# A nanobody against a Bacillota spore coat protein

A glutamate sat at the edge of a leucine- and methionine-rich patch on the target, a spore coat protein from Bacillota. Together with neighbouring helical surface, it formed the site addressed by a 115-residue nanobody.

Target sequence, possibly one domain of the protein: MEQKNANLSERELMMDMLNSQKQLMSLYSLDLSEAACPKLRNTLGSLFSDVSNDQYKLWDLMNRKGYYPVDQAEKQKLDQAKQKAQQMKPTVN

Starting nanobody: EVQLVESGGGLVQAGESLRLSCAASGSISNIIMMGWYRQPPGKQREGVAAIDRYLLAVYAESVKGRFAISKANAKNTVYLQMNSLRPEDTAVYYCKVLQTDGEYWGQGTQVTVSS

This is the structural model for those sequences.
């Protein structure tokens, strides 16, 4: 099954962009916490929000393209969490 | 509803340079990311480089140090400067735009690098 390799470098490129946007958000967050000027604080907050929205839309596109496939170990963790949640709730037919 | 026009492709010798451009037009709104992808002969499409509205750029490992992406925000145009070209860079190069309403692709431009 090698057709999955078709999107690996696109997935990697988009992941790199997501990570770069995280770093930019971290920088704006730090700059905001150090800013004393109300206008500068408002500008930095707006920039942080804009990058956050862009990152979500990029993530959403990646998710819709299936670039976040559940690997086997992650699937096992998810299945175990579902089993625990069902054991804590009444069974609904 | 967004049209992308790529240009700058062609036939070159190994070690030479090319500059691709891609202009976006039509129903332009909030472009989140523009980028370049390529499809080598007999292979599947792969990512090359991308740049966002804040000019953060990312590159595939195989092109780092040789290719440079840039963006003219006022023109909604993205460029790919390709230096030190190798035969394995031969591919159809596609421009992509991610906008809030979706993903748009260009028709592609052929880049052929002979040894």
């Amino acid at each position: 099954m090698e057709q999955k390799n078709a999107n690996l470098s696109e997935r990697e490129l988009m992941m790199d962009m997501l990570n770069s946007q995280k770093q930019l958000m971290s920088l704006y967050s730090l700059d905001l916490s150090e800013a004393a000027c109300p206008k500068l604080r408002n500008t930095l907050g707006s920039l942080f929000s804009d990058v956050s929205n862009d990152q979500y839309k990029l993530w959403d596109l990646m998710n819709r393209k299936g670039y976040y496939p559940v690997d086997q170990a992650e699937k096992q963790k998810l299945d175990q969490a579902k089993q625990k949640a069902q054991q804590m709730k009444p069974t609904v037919n | 509803e967004v049209q992308l026009v790529e240009s700058g492709g062609g036939l070159v010798q190994a070690g030479e340079s090319l500059r691709l451009s891609c202009a976006a037009s039509g129903s332009i709104s909030n472009i989140i990311m523009m980028g370049w992808y390529r499809q080598p002969p007999g292979k599947q499409r792969e990512g090359v480089a991308a740049i966002d509205r804040y000019l953060l750029a990312v590159y595939a490992e195989s092109v780092k140090g040789r290719f440079a992406i840039s963006k003219a925000n006022a023109k909604n145009t993205v460029y790919l400067q390709m230096n030190s070209l190798r035969p394995e860079d031969t591919a159809v190069y596609y421009c992509k735009v991610l906008q809030t309403d979706g993903e748009y692709w260009g028709q592609g431009t052929q880049v052929t690098v002979s040894s």

All structures and binding outcomes here were computed predictions, and none was measured. Residues were numbered sequentially along each chain, with no antibody numbering scheme.

At the start, the nanobody's CDR2 loop lay along the target's Leu13, Met17 and Leu24. CDR1 and CDR3 reached toward Lys57, Leu58 and Leu61, while the framework met Ala6, Ser9, Glu10 and Leu13. Each round changed the current lead, initially this design, and was compared with it. Changes were carried forward only when a variant became the lead.

## The salt bridges and the CDR loops

Round 1 changed arginine 53 to leucine in CDR2 and lysine 96 to isoleucine in CDR3. These had formed salt bridges with the target's Asp54 and Glu10, respectively. The pair was predicted to destabilize the complex, and no reliable binding arrangement emerged. Hydrocarbon side chains cannot compensate acidic groups, a likely cost at either position.

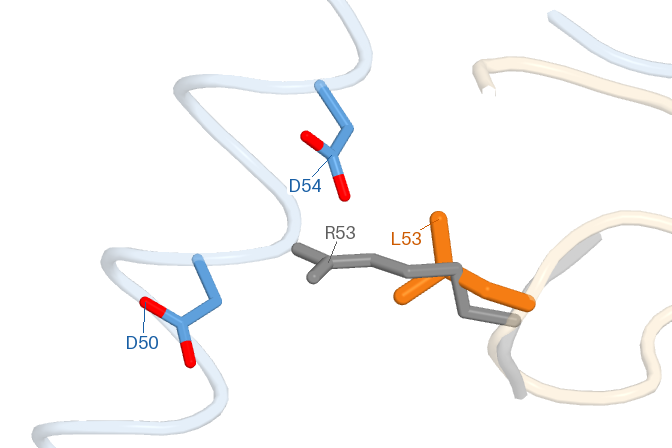
Arginine 53 to leucine near Asp50 and Asp54, with the old side chain gray, the new one orange and target residues blue. Each close-up shows one of several predicted models, with close polar atoms joined by dashes; the discussion ignores those that don't recur across predictions.

Round 2 changed tyrosine 54 to glutamine and leucine 56 to methionine in CDR2. The tyrosine had rested against the target's Leu24, Asp50 and Val51, and the leucine against Ser20, Gln21 and Leu24. Predicted binding was essentially unchanged. Gln54 still reached Leu24 and Val51, while Met56 only grazed the target, suggesting that neither original side chain was essential.

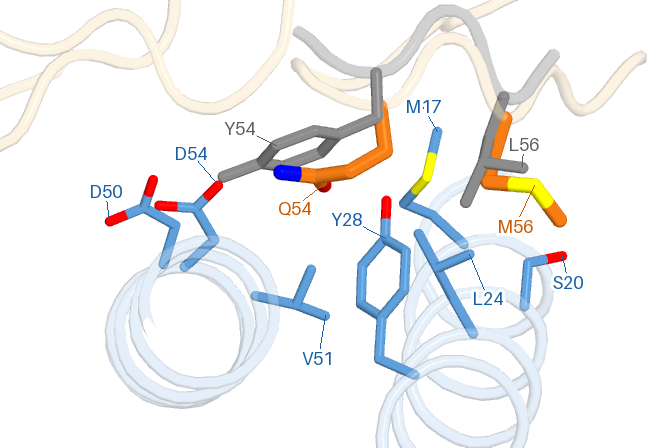
Tyrosine 54 to glutamine and leucine 56 to methionine, near target Ser20, Leu24 and Val51.

In round 3, CDR2 received aspartate 52 to phenylalanine and tyrosine 59 to aspartate. The aspartate had touched the target's Met17 and hydrogen-bonded to Gln21, while the tyrosine had brushed Leu13 and Asp16. The variant was predicted to bind more weakly and could not be placed reliably. Phenylalanine cannot keep that hydrogen bond, and the new aspartate may have repelled Asp16.

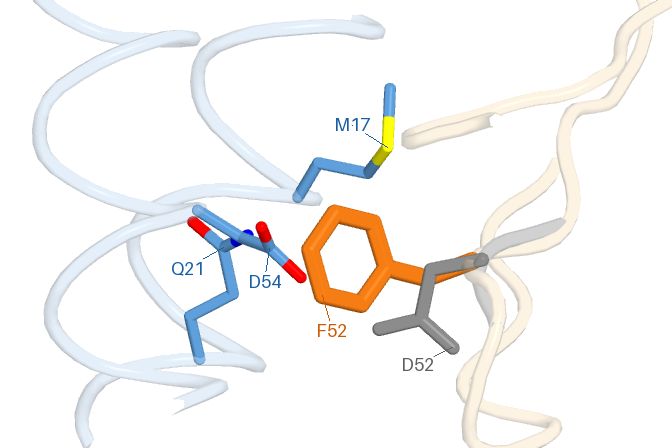
Aspartate 52 to phenylalanine, beside target Met17, Gln21 and Asp54.

Round 4 changed leucine 98 to lysine, at a CDR3 position that had contacted the target's Leu58 and Leu61. This was predicted to destabilize the complex, leaving its geometry uncertain. A positive charge was probably unwelcome against those leucines, with the target's Lys57 also nearby.

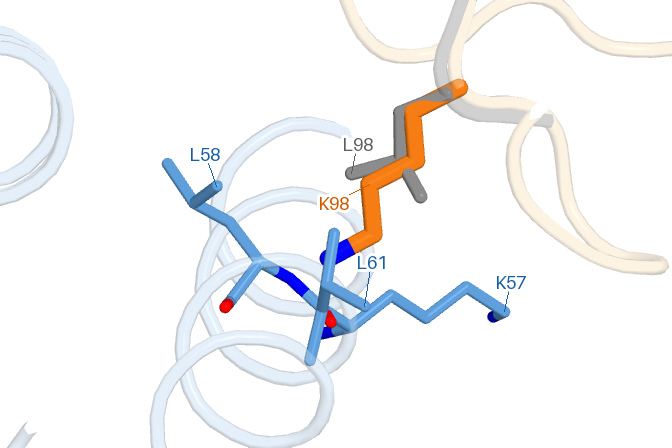
Leucine 98 to lysine, overlaid on the earlier pose beside target Lys57, Leu58 and Leu61.

## The surface around Leu13 and Met17

Round 5 changed alanine 50 to phenylalanine in CDR2, where the small methyl group had touched the target's Leu13. The variant was predicted to bind far more tightly and became the current lead. Phe50 lay against both Leu13 and Glu10, while the nanobody's framework Tyr37 gave up its Leu13 contact and gained a hydrogen bond to Glu10. The ring probably filled space that alanine had left open, burying more nonpolar surface.

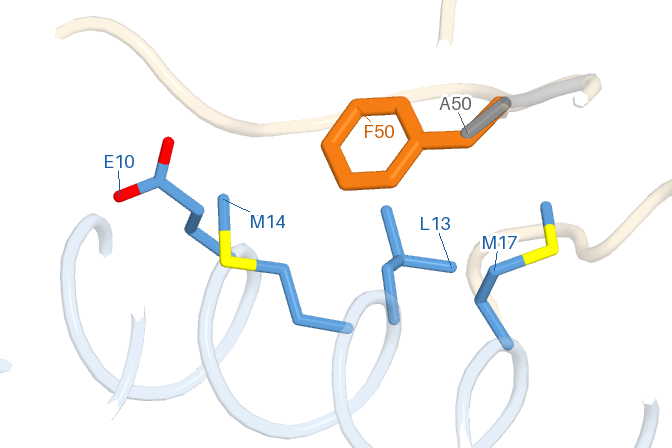
Alanine 50 to phenylalanine, among target Glu10, Leu13, Met14 and Met17.

Round 6 combined phenylalanine 50 to isoleucine with aspartate 52 to serine. The ring had covered the target's Glu10 and Leu13, and the aspartate had engaged Met17 and Gln21. Weaker binding was predicted. Ile50 touched Leu13 and Met17 but missed Glu10, Ser52 lacked the bond to Gln21, and the nanobody's Met33 lost touch with Met17. These losses may have outweighed the new contacts, though neither change could be blamed alone.

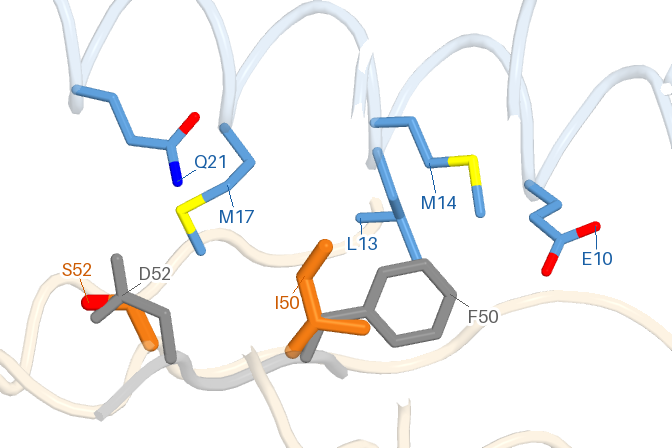
Phenylalanine 50 to isoleucine and aspartate 52 to serine, near target Glu10, Leu13, Met17 and Gln21.

Round 7 paired valine 58 to leucine in CDR2 with glutamate 103 to valine in CDR3. The valine had sat against the target's Leu13, Asp16 and Met17. The glutamate had touched Leu61 and formed a salt bridge with Lys65, though it also lay near the like-charged Glu10. The changes were predicted to destabilize the complex severely, and no dependable structure resulted. Crowding at 58 or loss of the salt bridge could have contributed.

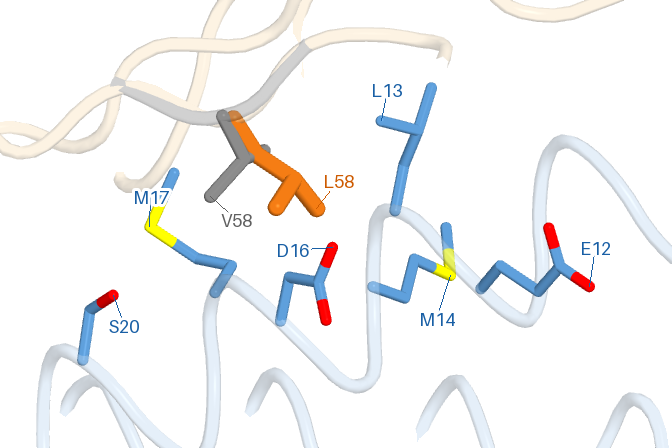
Valine 58 to leucine, overlaid on the earlier pose near target Leu13, Asp16 and Met17.

Round 8 changed aspartate 52 to phenylalanine and lysine 96 to arginine, whose original side chains had bonded to the target's Gln21 and Glu10, respectively. The variant was predicted to bind much more weakly, with no convincing placement. Arginine kept the positive charge, so suspicion fell on Phe52, shared with round 3, although its effect was never isolated.

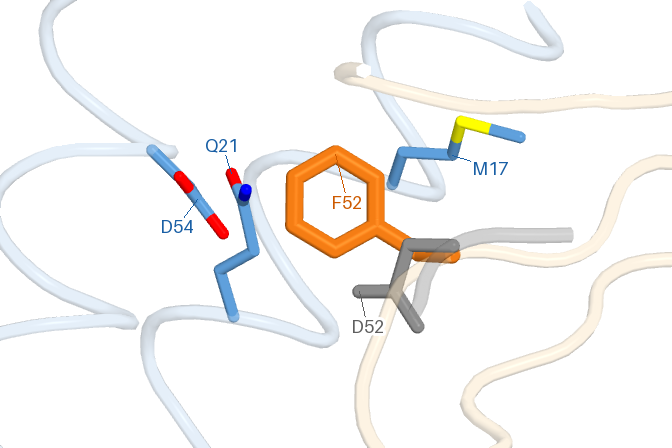
Aspartate 52 to phenylalanine, shown with target Met17, Gln21 and Asp54.

## The Leu24 side and the Lys65 side

Round 9 changed leucine 56 to glutamate, removing a side chain that had met the target's Ser20, Gln21 and Leu24. The predicted stability of the complex hardly moved. Glu56 only skimmed Met17 and Ser20, and the nanobody's Asp52 lost its hydrogen bond to Gln21. Position 56 therefore seemed permissive, and loss of that bond alone seemed unlikely to explain the earlier setbacks involving position 52.

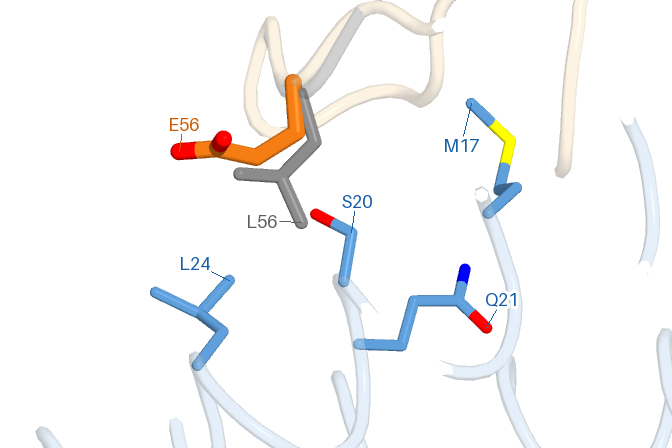
Leucine 56 to glutamate, near target Met17, Ser20, Gln21 and Leu24.

Round 10 changed arginine 53 to lysine and leucine 56 to isoleucine. The arginine had paired with the target's Asp54, and the leucine had lain along Ser20, Gln21 and Leu24. The variant was predicted to bind about as tightly as the current lead. Both replacements kept those interactions, as might be expected when charge and hydrophobic character are conserved.

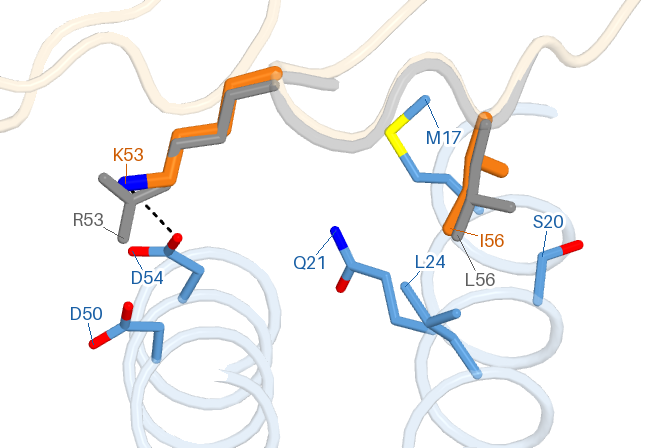
Arginine 53 to lysine and leucine 56 to isoleucine, with target Gln21, Leu24 and Asp54.

In round 11, leucine 98 to asparagine accompanied glutamate 103 to tryptophan. Both old residues had touched the target's Leu61, and the glutamate had also paired with Lys65. No clear shift in binding was predicted. Asn98 retained the Leu61 contact and Trp103 lay against Leu61 and Lys65, while the nanobody's Met33 parted from Met17. The broad indole ring may have made up for the salt bridge in this combination.

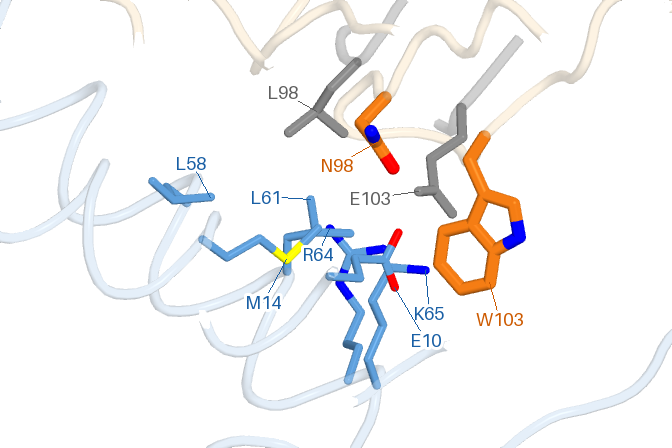
Leucine 98 to asparagine and glutamate 103 to tryptophan, near target Leu58, Leu61 and Lys65.

Round 12 changed methionine 34 to threonine in CDR1 and tyrosine 54 to glycine. The methionine had made no lasting target contact. The tyrosine had touched the target's Leu24, Asp50, Val51 and Asp54, with hydrogen bonds to the backbone of Asp50 and Val51. The pair was predicted to stabilize the complex, and this variant became the current lead.

Thr34 also stayed clear of the target, and Gly54 only brushed Asp54. The nanobody's Arg53 now rested against Asp54, but its Asp52 also drew near that like charge. These contacts did not readily explain the gain. Glycine may have eased the loop's conformation, or Thr34 may have acted indirectly.

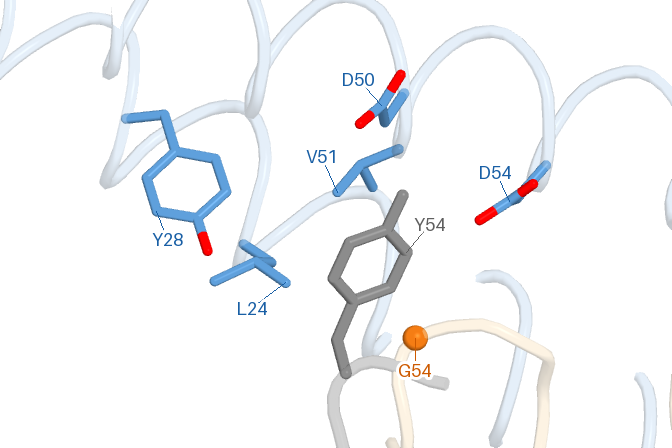
Tyrosine 54 to glycine, near target Leu24, Asp50, Val51 and Asp54.

## The contacts near Leu61, Leu13 and Gln21

Round 13 combined isoleucine 32 to tryptophan in CDR1 with glutamate 103 to methionine. The isoleucine had contacted the target's Lys57, Leu58 and Leu61, and the glutamate had bridged to Lys65. Much weaker binding was predicted, and the nanobody adopted a different orientation. Trp32 kept only Lys57, while Met103 moved against Glu10, Leu13, Met14 and Met17. Added bulk or the missing charge may have disfavored the original arrangement.

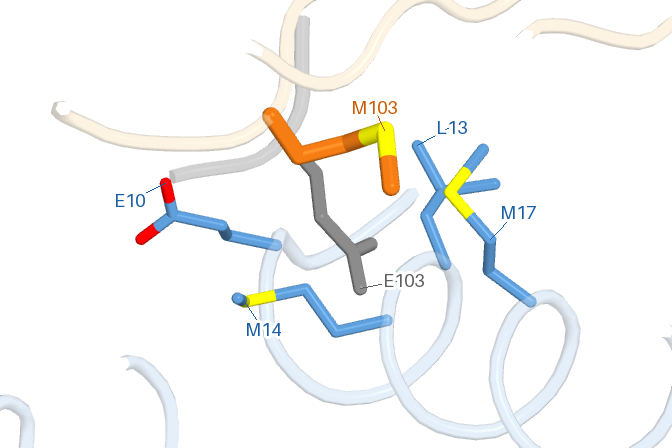
Glutamate 103 to methionine near target Glu10, Leu13, Met14 and Met17, with the old binder overlaid on the new pose.

Round 14 returned phenylalanine 50 to alanine. In the current lead, the ring had spanned the target's Glu10, Leu13 and Met14. The reversal was predicted to destabilize the complex. Ala50 reached only Leu13, and the nanobody's Tyr37 traded its Glu10 hydrogen bond for its former Leu13 contact. This mirrored round 5, supporting the idea that the ring both filled space and influenced its neighbour.

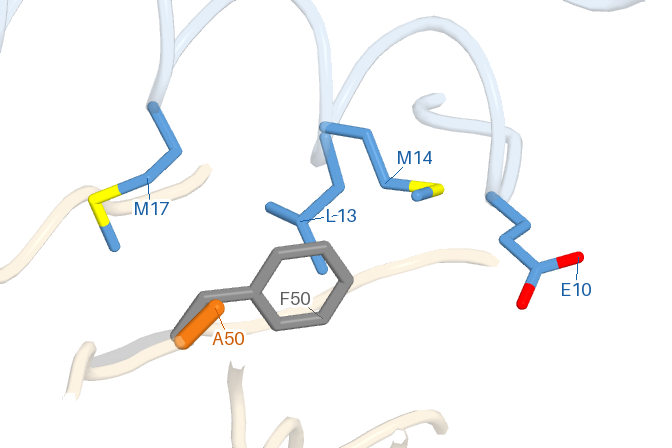
Phenylalanine 50 to alanine, among target Glu10, Leu13, Met14 and Met17.

Round 15 made the single change glutamate 103 to tryptophan, removing the salt bridge to the target's Lys65. The variant was predicted to bind far more weakly, and its position on the target was unresolved. Tryptophan had been tolerated in round 11, but alongside Asn98 and before the changes at 34 and 54. Its effect apparently depended on the surrounding sequence.

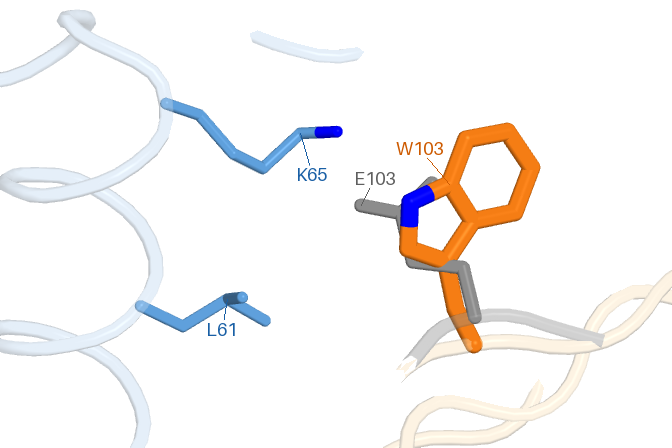
Glutamate 103 to tryptophan, overlaid on the earlier pose near target Leu61 and Lys65.

Round 16 changed leucine 56 to isoleucine on its own, where leucine had touched the target's Ser20, Gln21 and Leu24. The complex was predicted to be about equally stable. Ile56 kept these contacts and added Met17, evidently with little benefit.

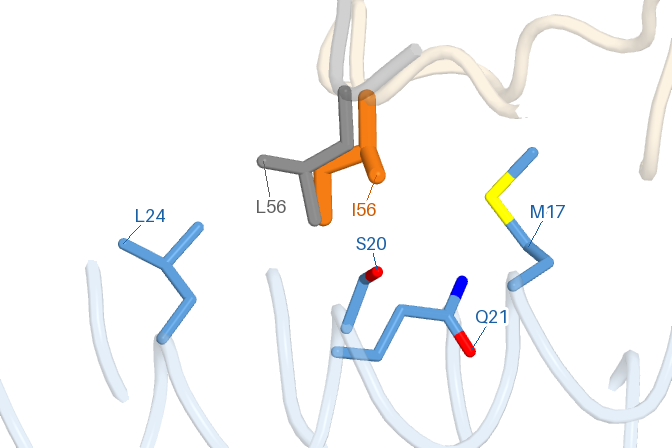
Leucine 56 to isoleucine, beside target Met17, Ser20, Gln21 and Leu24.

Round 17 changed glutamate 103 to tyrosine, again at the partner of the target's Lys65. This was predicted to destabilize the complex strongly, and no trustworthy arrangement was found. In this lead, an uncharged ring seemed unable to stand in for the carboxylate.

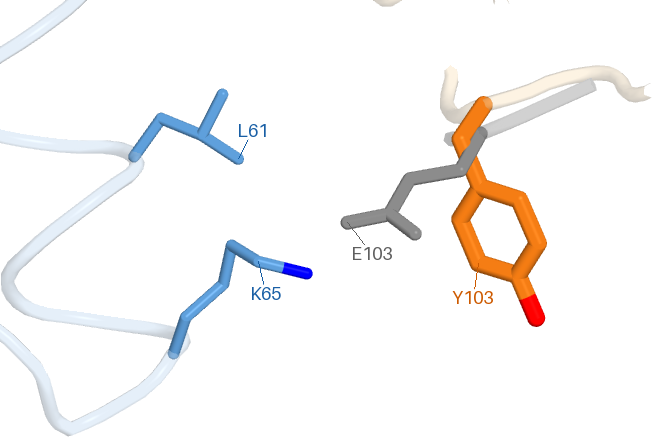
Glutamate 103 to tyrosine, overlaid on the earlier pose near target Leu61 and Lys65.

Round 18 changed leucine 55 to glutamate in CDR2 and leucine 98 to phenylalanine. The first had no persistent target contact, and the second had touched the target's Leu61. Tighter binding was predicted, making this variant the current lead. Glu55 remained off the interface, whereas Phe98 reached Glu10 and Met14 as well as Leu61, and the nanobody's Met33 gained contact with Leu58. A ring spanning both target helices offered a plausible explanation, although Glu55 may also have contributed.

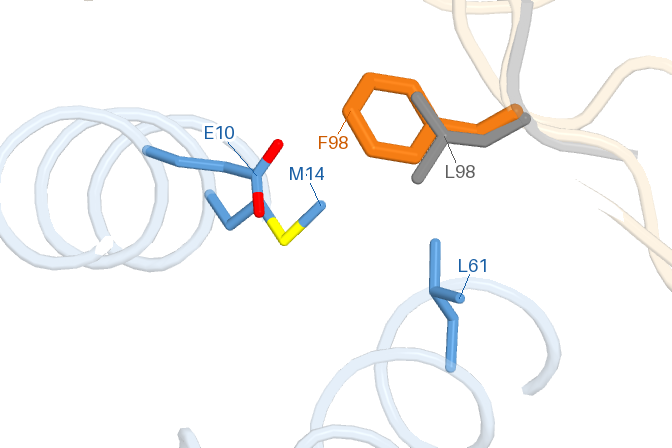
Leucine 98 to phenylalanine, among target Glu10, Met14 and Leu61.

Round 19 applied leucine 56 to isoleucine to this lead, in which leucine still met the target's Ser20, Gln21 and Leu24. Predicted binding stayed about level. Ile56 added Met17, and the nanobody's Thr100 gained a backbone hydrogen bond to the target's Arg64, but these additions apparently mattered little.

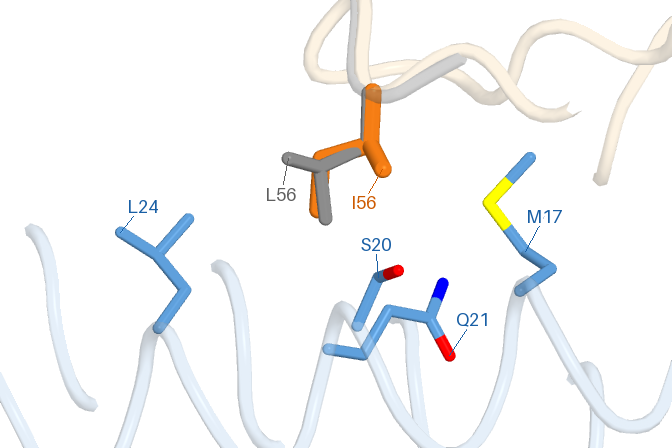
Leucine 56 to isoleucine, with target Met17, Ser20, Gln21 and Leu24.

## The whole interface

The best design was the lead from round 18. It carried methionine 34 to threonine, alanine 50 to phenylalanine, tyrosine 54 to glycine, leucine 55 to glutamate and leucine 98 to phenylalanine. It was predicted to bind far more tightly than the starting nanobody, with a confidently modelled interface.

Final nanobody: EVQLVESGGGLVQAGESLRLSCAASGSISNIIMTGWYRQPPGKQREGVAFIDRGELAVYAESVKGRFAISKANAKNTVYLQMNSLRPEDTAVYYCKVFQTDGEYWGQGTQVTVSS

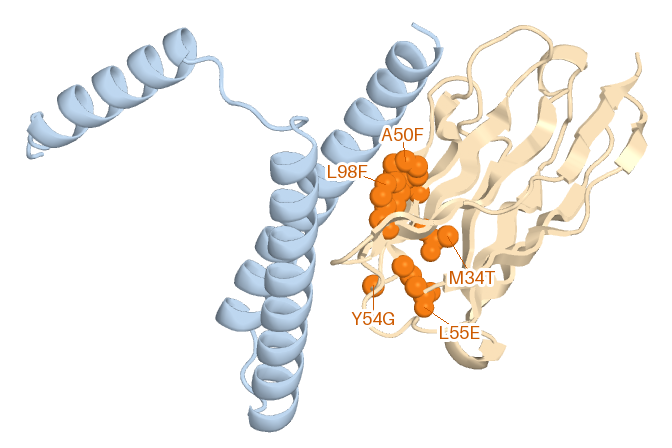
The final complex, with the target pale blue, the nanobody pale orange and side chains differing from the start as orange spheres.

The predictions favored aromatic coverage of the target's Glu10, Leu13 and Met14. The clearest evidence was for the nanobody's Phe50, with Tyr37 hydrogen-bonding to Glu10 beside it. Phe98 extended that coverage to Leu61, though its benefit was seen only together with Glu55. The nanobody's Ile32, Met33 and Val58 completed the nonpolar contact surface.

Around this core, the predictions favored complementary charges: Lys96 facing the target's Glu10, arginine or lysine at 53 facing Asp54, and Glu103 facing Lys65. They also favored keeping Asp52 beside the target's Gln21, although changes at 52, 53 and 96 were only tested in pairs. Position 56 accepted varied side chains, and position 54 needed no large one.

The predictions argued against alanine at 50, lysine at 98 and uncharged replacements at 103, apart from tryptophan in one combination. On the weaker evidence of paired changes, they also discouraged added bulk at 32, 52 or 58 and the removal of both positive charges at 53 and 96.